# Antibody Fv variants against a Micromonospora DUF6036 protein

The binder, an antibody Fv, covered a mostly helical surface of a DUF6036 domain-containing protein from Micromonospora. That surface mixed acidic and basic side chains with small nonpolar patches. All structures and outcomes below reflect how a computational model saw the interface, and none was measured in a lab.

Target sequence: MLPDGWRDRLVLVESDNTQPGRGYALDPHDCVVSKLVAGREKDTKFADALLRAGLVKPGVVAERIELLVDLHPLVMKRLRDWIAAYQPGPDVS

Starting design: VH: QVQLVQSGAEVKKPGASVKVSCKASGYTFTFHRIHWVRQAPGQGLEWMGYILPEGDVTKYNEKFRGKATMTSDTSASTAYMELSSLRSDDTAVYYCARQNISTKTFDYWGQGTTVTVSS VL: DIVMTQSPSTLSASVGDRVTITCKASQDIFIELAWYQQKPGKAPKLLISDATTLQSGVPSRFSGSGSGTEFTLTISSLQPDDFATYFCQQNVNRLSTFGQGTKLEIK

The predicted pose of the binder on its target:
């Protein structure tokens, strides 16, 4: 299950490893959301790792969760609660 | 704690524009949507749209598309809403509100900014 | 778009009364309904999230109930501080809709 509009957010991947061909990768935020929907321990660890590394933004993940369609409301609430737990506290410097 | 402080009241003539600010403190500004809500004199609450400061994401109530423009300045922890081509029926109090991620409710509100459009 | 319809539009009551305000959604919104209180010249204040969950600091005389399309806000024993306008709200599909409001006036 992927957030609505995911096809429009595909990222072209070109590197030495993909030449002469090229491929398309899922936007990292859409990827994280798909893992959270799957919900296996390895999927949530993957999502957690990307969030902690700063490779995806919690606010954008929360936004993409709301682009999921045709999920049970309890699944949606579980996803929202999960990402809300990664909200950092007030700015501290 | 969490606080949203809006800019002061504005008096404008028809055809002018106005930009209302909403300065956030007490939380990570970029992770929460900021919504804008209009209340005309003696009327109910009317949702205008939101901005997510991170990722430059906006969503507008279609009624206000082209009328309202929502932006933010993450370095100042401030959201903005600009109204263009003002008419007398744009006279209202304009609120900003933070959206709770878990419940989607508006858990903190600014004090409101009165915009008066008169000839 | 989901239309939220409150009833009654105006309610007159006395201190100590039990009052009930209803909110109807034009579509099933599960339990994703909020209630707000607004006093003249002030911003709205969140009272209840998820149809029944009281916000911290909200007096226990306030309660919410309902799911699907019909929701109720109840004040069990009305206090002077409770005279205000009350709004319900839904936030389905990244859109938000408020009910038209219920003004609770002192009799």
């Amino acid at each position: 299950m992927l957030p609505d509009g995911w096809r429009d957010r595909l990222v072209l991947v070109e590197s030495d490893n993909t030449q002469p061909g090229r491929g398309y990768a899922l936007d990292p935020h859409d990827c994280v959301v798909s893992k959270l929907v799957a919900g296996r321990e390895k999927d949530t660890k993957f999502a957690d790792a990307l969030l902690r590394a700063g490779l995806v933004k919690p606010g954008v993940v929360a936004e993409r969760i709301e682009l999921l369609v045709d999920l049970h409301p309890l699944v949606m609430k579980r996803l929202r609660d999960w990402i809300a737990a990664y909200q950092p506290g007030p700015d501290v410097s | 704690q969490v606080q949203l402080v809006q800019s002061g009241a504005e008096v404008k003539k028809p055809g002018a524009s106005v930009k209302v600010s909403c300065k956030a403190s007490g939380y990570t500004f970029t992770f929460h949507r900021i919504h804008w809500v209009r209340q005309a004199p003696g009327q109910g609450l009317e949702w205008m749209g939101y901005i997510l400061p991170e990722g430059d994401v906006t969503k507008y109530n279609e009624k206000f598309r082209g009328k309202a423009t929502m932006t933010s300045d993450t370095s100042a922890s401030t959201a903005y809403m600009e109204l263009s081509s003002l008419r007398s029926d744009d006279t209202a109090v304009y609120y900003c509100a933070r959206q709770n991620i878990s419940t989607k409710t508006f858990d903190y509100w600014g004090q409101g900014t009165t915009v008066t459009v008169s000839s | 778009d989901i239309v939220m319809t409150q009833s009654p539009s105006t309610l007159s009551a006395s201190v100590g009364d039990r009052v009930t305000i209803t909110c109807k959604a034009s579509q099933d919104i599960f339990i994703e309904l909020a209630w707000y209180q607004q006093k003249p010249g002030k911003a709205p204040k969140l009272l209840i999230s998820d149809a029944t969950t009281l916000q911290s600091g909200v007096p226990s005389r306030f309660s919410g109930s309902g799911s699907g399309t019909e929701f109720t806000l109840t004040i069990s024993s009305l206090q002077p501080d409770d005279f205000a306008t009350y709004f319900c709200q839904q936030n389905v599909n990244r859109l938000s809709t408020f009910g038209q409001g219920t003004k609770l006036e002192i009799k």

Residues are numbered sequentially along each chain, not by an antibody scheme. Each variant was built on the running best, initially the starting design, and compared with it.

## Heavy-chain I101V

Heavy-chain I101V was predicted to destabilize the complex. Ile101, in CDR-H3, had rested against target Ala84, whereas the valine variant could not be placed with confidence. Valine is one carbon smaller and may have covered the alanine less well in this background, but no reliable structure supported that inference.

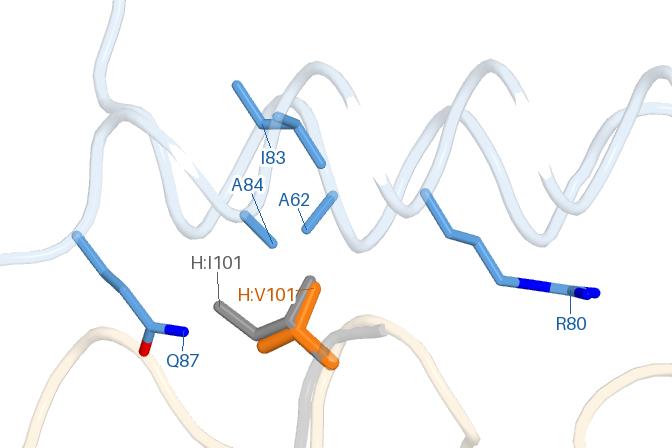
Heavy-chain I101V, with the old side chain gray, the new one orange, and target residues including Arg80, Ile83 and Ala84 blue. The close-ups each come from a single predicted structure, whose polar contacts are dashed; the text counts only contacts that most of the models share.

## Heavy-chain V57I + light-chain V92F

Heavy-chain V57I + light-chain V92F scored about level with the running best and was not kept. In CDR-H2, Ile57 lay against target Glu63 as valine had. In CDR-L3, Val92 had made no lasting contact, and the larger phenylalanine only grazed target Arg80.

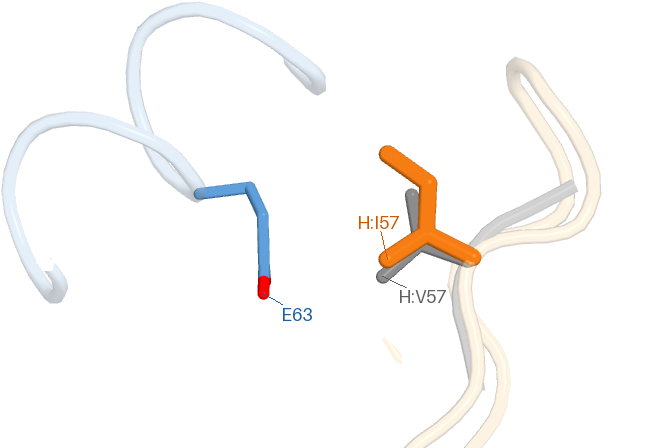
Heavy-chain V57I beside target Glu63.

## Heavy-chain V57I + light-chain L95T

Heavy-chain V57I + light-chain L95T was computed to be favorable, and both mutations entered the running best. Heavy-chain Ile57 again kept the contact with target Glu63, while light-chain position 95, in CDR-L3, had no steady contact as either leucine or the smaller, polar threonine. The contacts did not explain the gain, and neither mutation was tested alone.

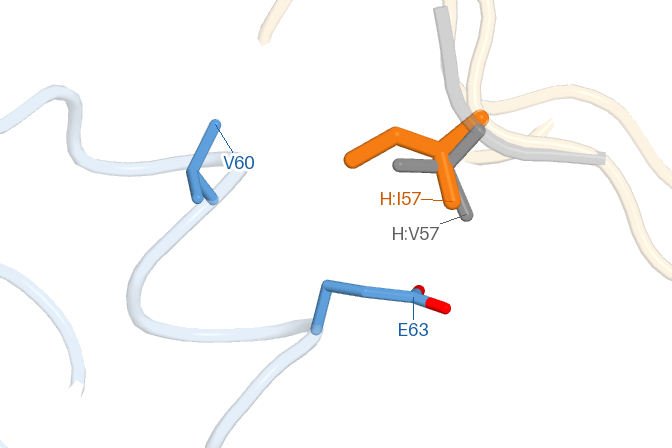
Heavy-chain V57I with target Val60 and Glu63.

## Heavy-chain R33Y

The heavy-chain R33Y variant was expected to be a weaker binder. Arg33, in CDR-H1, had formed a salt bridge with target Glu63, which the neutral tyrosine merely leaned against. Glu63 also lost its hydrogen bond and packing with heavy-chain Tyr50 and its salt bridge with light-chain Arg94. A new contact between heavy-chain Lys104 and target Glu66 apparently did not make up for the disrupted polar network.

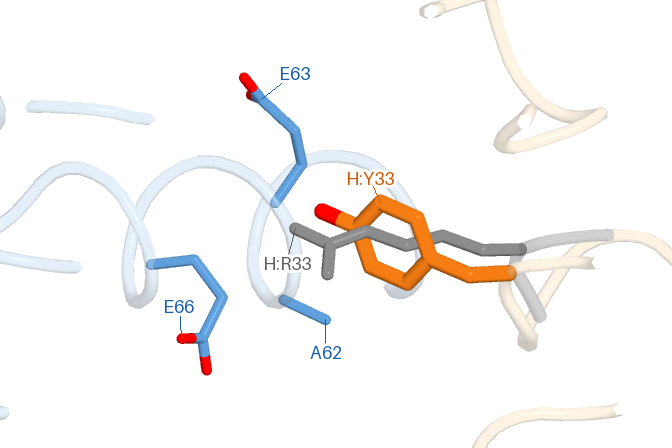
Heavy-chain R33Y near target Ala62, Glu63 and Glu66.

## Heavy-chain L52I + light-chain F30H

Heavy-chain L52I + light-chain F30H scored far below the running best. Leu52 in CDR-H2 had covered target Gly59 and Val60, and Phe30 in CDR-L1 had covered target Pro73 and Leu74. The variant had no dependable binding geometry. Altered branching at one nonpolar patch and a more polar ring at the other could each have contributed.

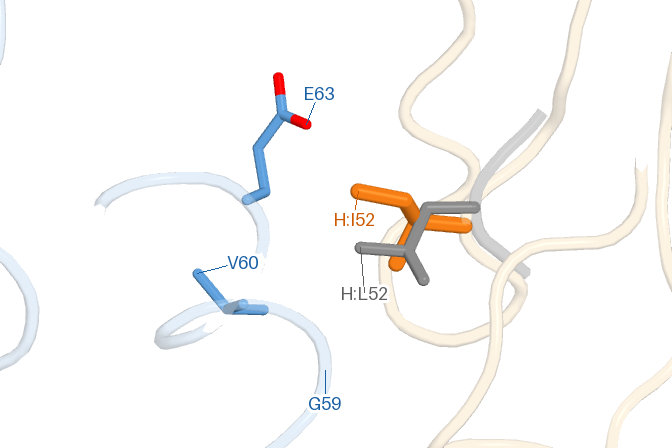
Heavy-chain L52I with target Gly59, Val60 and Glu63.

## Heavy-chain I57Y + light-chain F30I

Together, heavy-chain I57Y + light-chain F30I were predicted to destabilize the complex greatly. Heavy-chain Ile57 had touched target Glu63, and light-chain Phe30 had lain over target Pro73 and Leu74, but the new arrangement was too uncertain to assign contacts. Aromatic rings often stack well on proline, so losing the phenylalanine may have mattered, as may the added bulk of tyrosine.

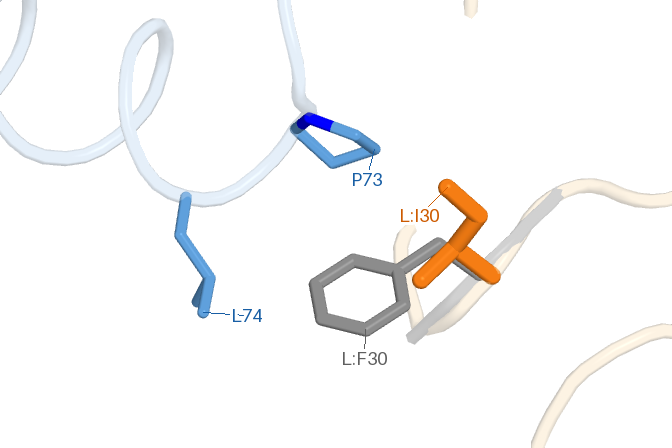
Light-chain F30I, laid onto the earlier design's pose, beside target Pro73 and Leu74.

## Heavy-chain I101E

Heavy-chain I101E was computed to be strongly unfavorable. Isoleucine had made a nonpolar contact with target Ala84, and with glutamate the Fv could not be positioned reliably. An alanine methyl group offers a carboxylate nothing in exchange for lost water, which may explain why this mutation cost more than valine had.

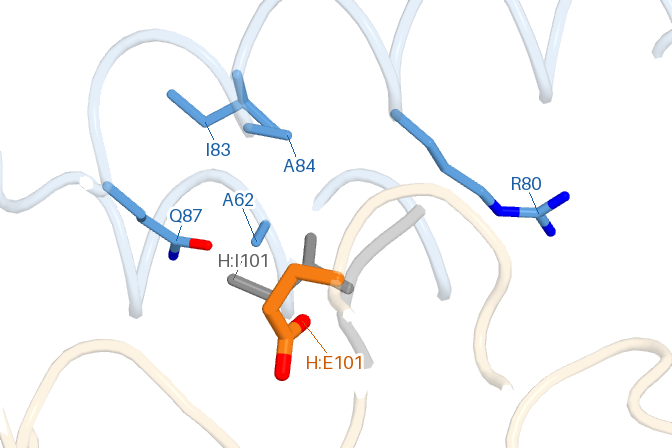
Heavy-chain I101E near target Arg80, Ile83 and Ala84.

## Heavy-chain R33K

Heavy-chain R33K was predicted to stabilize the complex greatly and was carried into the running best. Lysine kept the salt bridge that arginine had made with target Glu63, and heavy-chain Ser102 gained a backbone hydrogen bond to target Arg80. Since the charge was unchanged, the slimmer lysine may have fitted better among the side chains gathered around Glu63.

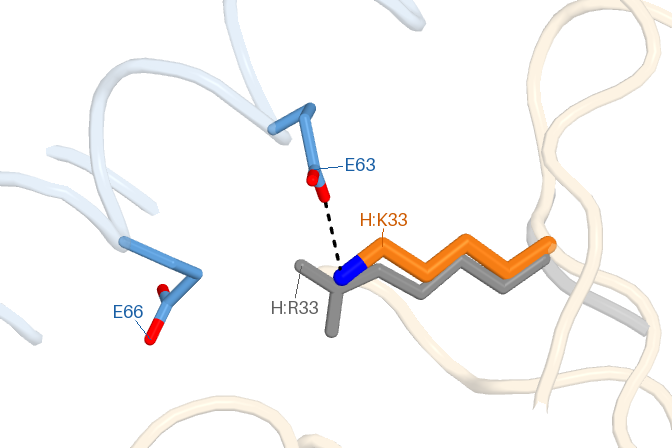
Heavy-chain R33K with target Glu63 and Glu66.

## Heavy-chain I101V with Lys33 in place

On the new running best, heavy-chain I101V was computed to be roughly neutral and was not kept. Valine met target Ala84 just as isoleucine had. The same mutation had been unfavorable in the starting design, which suggested that the intervening mutations made the interface more tolerant of a smaller side chain here.

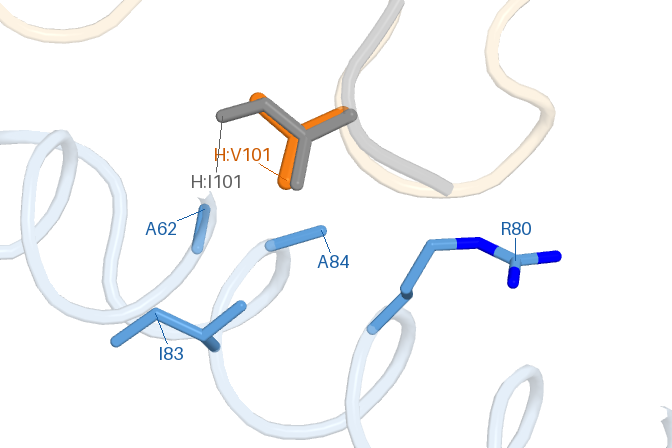
Heavy-chain I101V among target Ala62, Arg80, Ile83 and Ala84.

## Heavy-chain L52I

With heavy-chain L52I alone, the Fv was expected to be a much weaker binder. Leucine had sat over target Gly59 and Val60, but isoleucine contacted target Glu63 instead, while heavy-chain Phe31 picked up a contact with target Tyr86. Glycine leaves a shallow hollow on a helix, and leucine, which branches farther from its backbone, probably filled it better than its isomer.

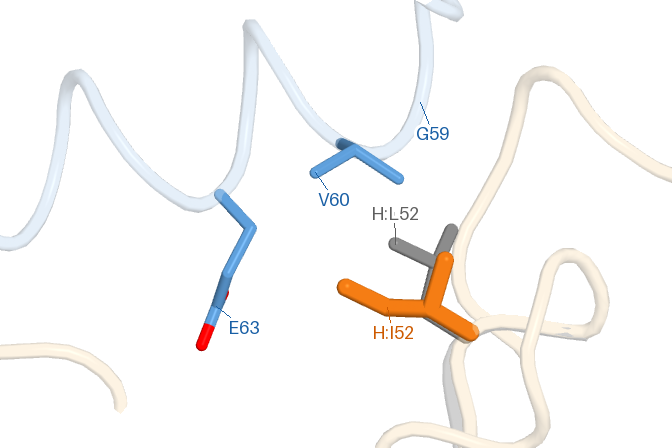
Heavy-chain L52I beside target Gly59, Val60 and Glu63.

## Heavy-chain K33E + light-chain F30Y

Heavy-chain K33E + light-chain F30Y scored below the running best. Heavy-chain Glu33 replaced the salt bridge to target Glu63 with a close pair of negative charges, and light-chain Tyr30 kept the contact with target Pro73 but lost Leu74. Heavy-chain Ser102 lost its backbone hydrogen bond to target Arg80, while heavy-chain Lys104 gained packing against target Glu66. Both repulsion and reduced nonpolar coverage were plausible causes.

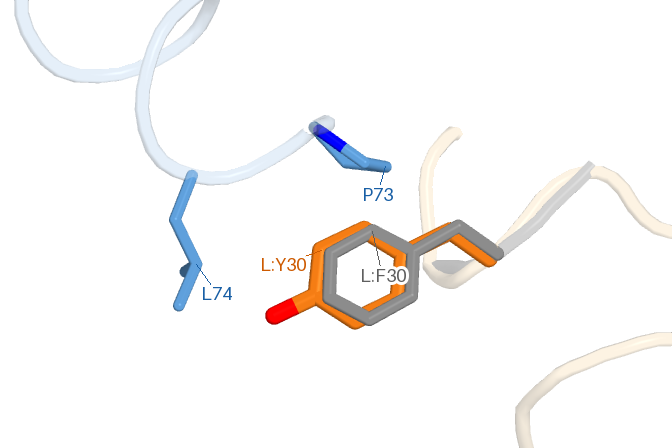
Light-chain F30Y with target Pro73 and Leu74.

## Heavy-chain K33R + light-chain F30Y

The pairing of heavy-chain K33R + light-chain F30Y was computed to be highly unfavorable. Arginine preserved the salt bridge to target Glu63, but tyrosine again missed target Leu74, and the backbone bond from heavy-chain Ser102 to target Arg80 disappeared. The drop agreed with the earlier preference for lysine over arginine. Glutamate had cost less alongside the same tyrosine, so charge alone could not explain heavy-chain position 33.

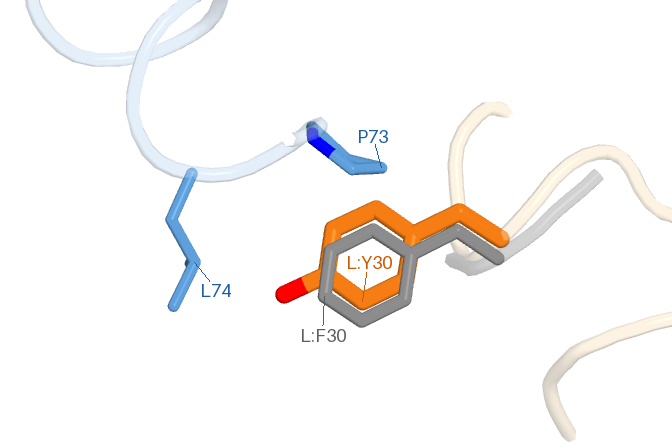
Light-chain F30Y beside target Pro73 and Leu74.

## Heavy-chain L52Y + T103D

Heavy-chain L52Y + T103D was predicted to destabilize the complex severely. Tyr52 kept leucine's contacts with target Gly59 and Val60 and added hydrogen bonds to their backbone. In CDR-H3, Asp103 only brushed target Lys77, as threonine had.

Heavy-chain Glu54 gained a salt bridge with target Lys57, but heavy-chain Tyr50 lost its packing against target Glu63, and heavy-chain Lys104 lost its salt bridge with target Glu66. The larger ring may have shifted its neighbors, or the new aspartate may have diverted the adjacent lysine. Added polar bonds did not guarantee a better prediction.

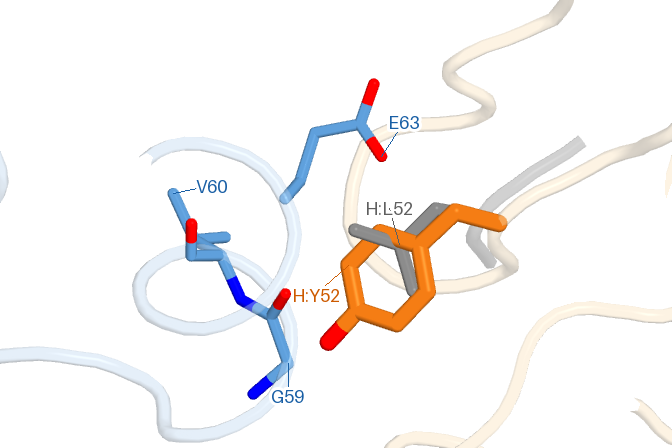
Heavy-chain L52Y with target Gly59, Val60 and Glu63.

## Heavy-chain S102Y + light-chain R94N

Heavy-chain S102Y + light-chain R94N gave what was expected to be a far weaker binder. Ser102 in CDR-H3 had hydrogen-bonded to target Lys77 and Asp81, besides its backbone bond to Arg80. Arg94 in CDR-L3 had formed a salt bridge with target Glu63 and lain along Glu66 and Leu67. No trustworthy pose emerged for the variant. Tyrosine may have been too large for the serine's site, and the short, neutral asparagine could not supply a salt bridge.

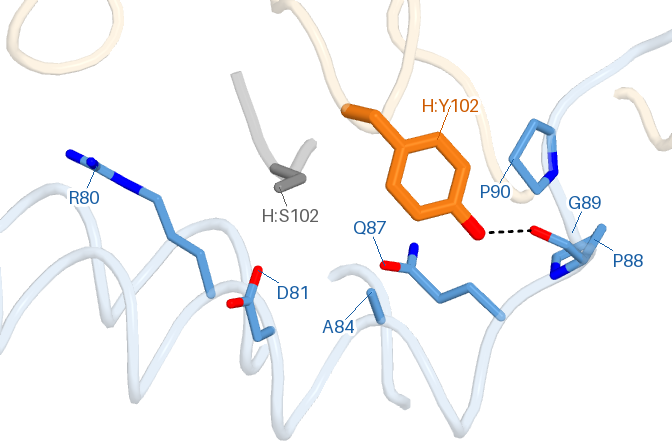
Heavy-chain S102Y near target Arg80, Asp81, Ala84 and Gln87.

## Heavy-chain K104R

Heavy-chain K104R left the predicted stability essentially unchanged, and lysine was retained. Either side chain at this CDR-H3 position formed a salt bridge with target Glu66 and lay against target Arg80 despite the shared positive charge. Heavy-chain Phe31 gained a contact with target Pro88, while heavy-chain Ser102 lost its backbone bond to target Arg80. That bond therefore seemed unlikely to explain the whole benefit of heavy-chain R33K.

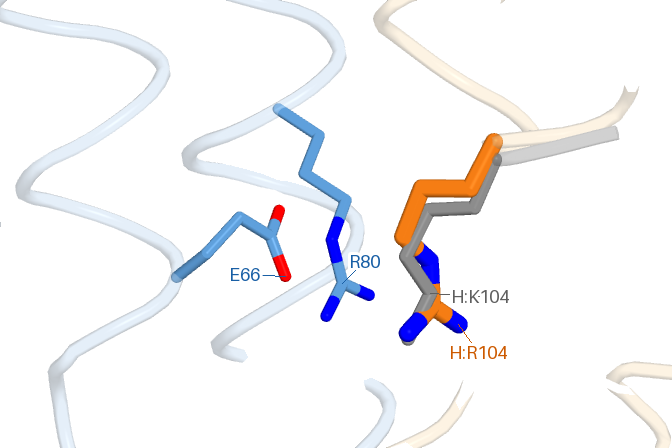
Heavy-chain K104R with target Glu66 and Arg80.

## Heavy-chain E54Y + light-chain D50T

Heavy-chain E54Y + light-chain D50T scored far below the running best. Glu54 in CDR-H2 had rested against target Lys57 and Val60, and Asp50 in CDR-L2 had formed a salt bridge with target Lys77. The variant's placement was uncertain. Each mutation removed an acid near a target lysine, so lost charge complementarity was a plausible cause, though their effects could not be separated.

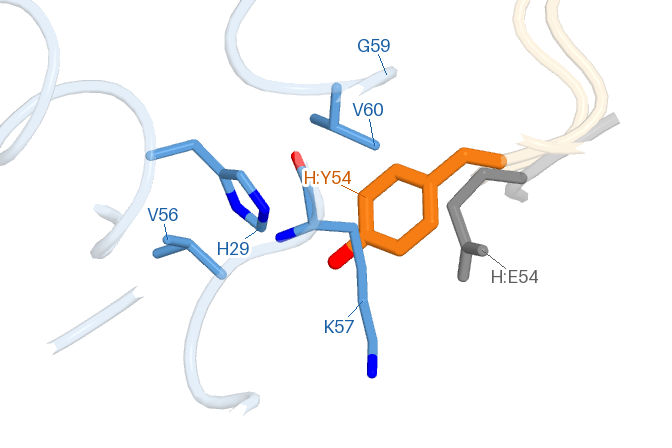
Heavy-chain E54Y, laid onto the earlier design's pose, near target Lys57, Gly59 and Val60.

## Heavy-chain R33K + V57I + light-chain L95T

The best design overall carried heavy-chain R33K + V57I and light-chain L95T. It scored far above the starting design, and its interface was predicted with confidence.

Final design: VH: QVQLVQSGAEVKKPGASVKVSCKASGYTFTFHKIHWVRQAPGQGLEWMGYILPEGDITKYNEKFRGKATMTSDTSASTAYMELSSLRSDDTAVYYCARQNISTKTFDYWGQGTTVTVSS VL: DIVMTQSPSTLSASVGDRVTITCKASQDIFIELAWYQQKPGKAPKLLISDATTLQSGVPSRFSGSGSGTEFTLTISSLQPDDFATYFCQQNVNRTSTFGQGTKLEIK

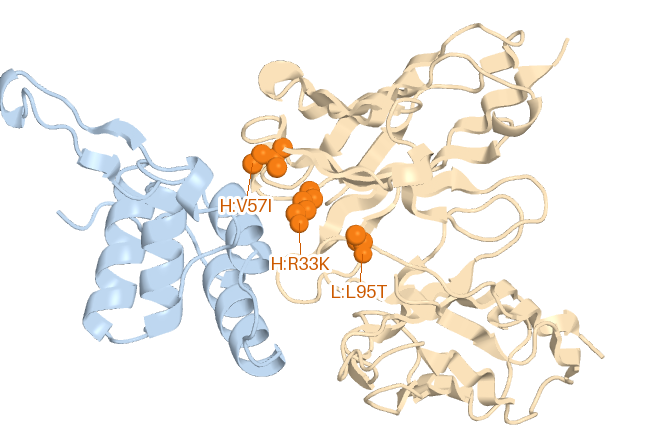
The whole final complex, with the target pale blue, the binder pale orange and the side chains that differ from the start as orange spheres.

## What the predictions favored

Around target Glu63, the predictions favored a polar network of heavy-chain Lys33, heavy-chain Tyr50 and light-chain Arg94, with lysine much preferred to arginine at heavy-chain position 33. Either basic residue served at heavy-chain position 104, opposite target Glu66. The best design faced target Lys57, Lys77 and Arg80 with heavy-chain Glu54, light-chain Asp50 and light-chain Glu32, respectively, and kept a small hydrogen-bonding serine at heavy-chain position 102, though none of these was mutated alone.

At the nonpolar patches, the preferred side chains were heavy-chain Leu52 over target Gly59 and Val60, light-chain Phe30 over target Pro73 and Leu74, and heavy-chain Ile101 against target Ala84. Valine could replace that isoleucine only in the improved background.

The predictions argued against tyrosine at heavy-chain position 33, isoleucine at 52 and glutamate at 101. Every variant that replaced light-chain Phe30 also scored lower, although each carried a second mutation. Shape appeared to matter as much as chemical class, since swaps as conservative as arginine to lysine and leucine to isoleucine had large computed effects.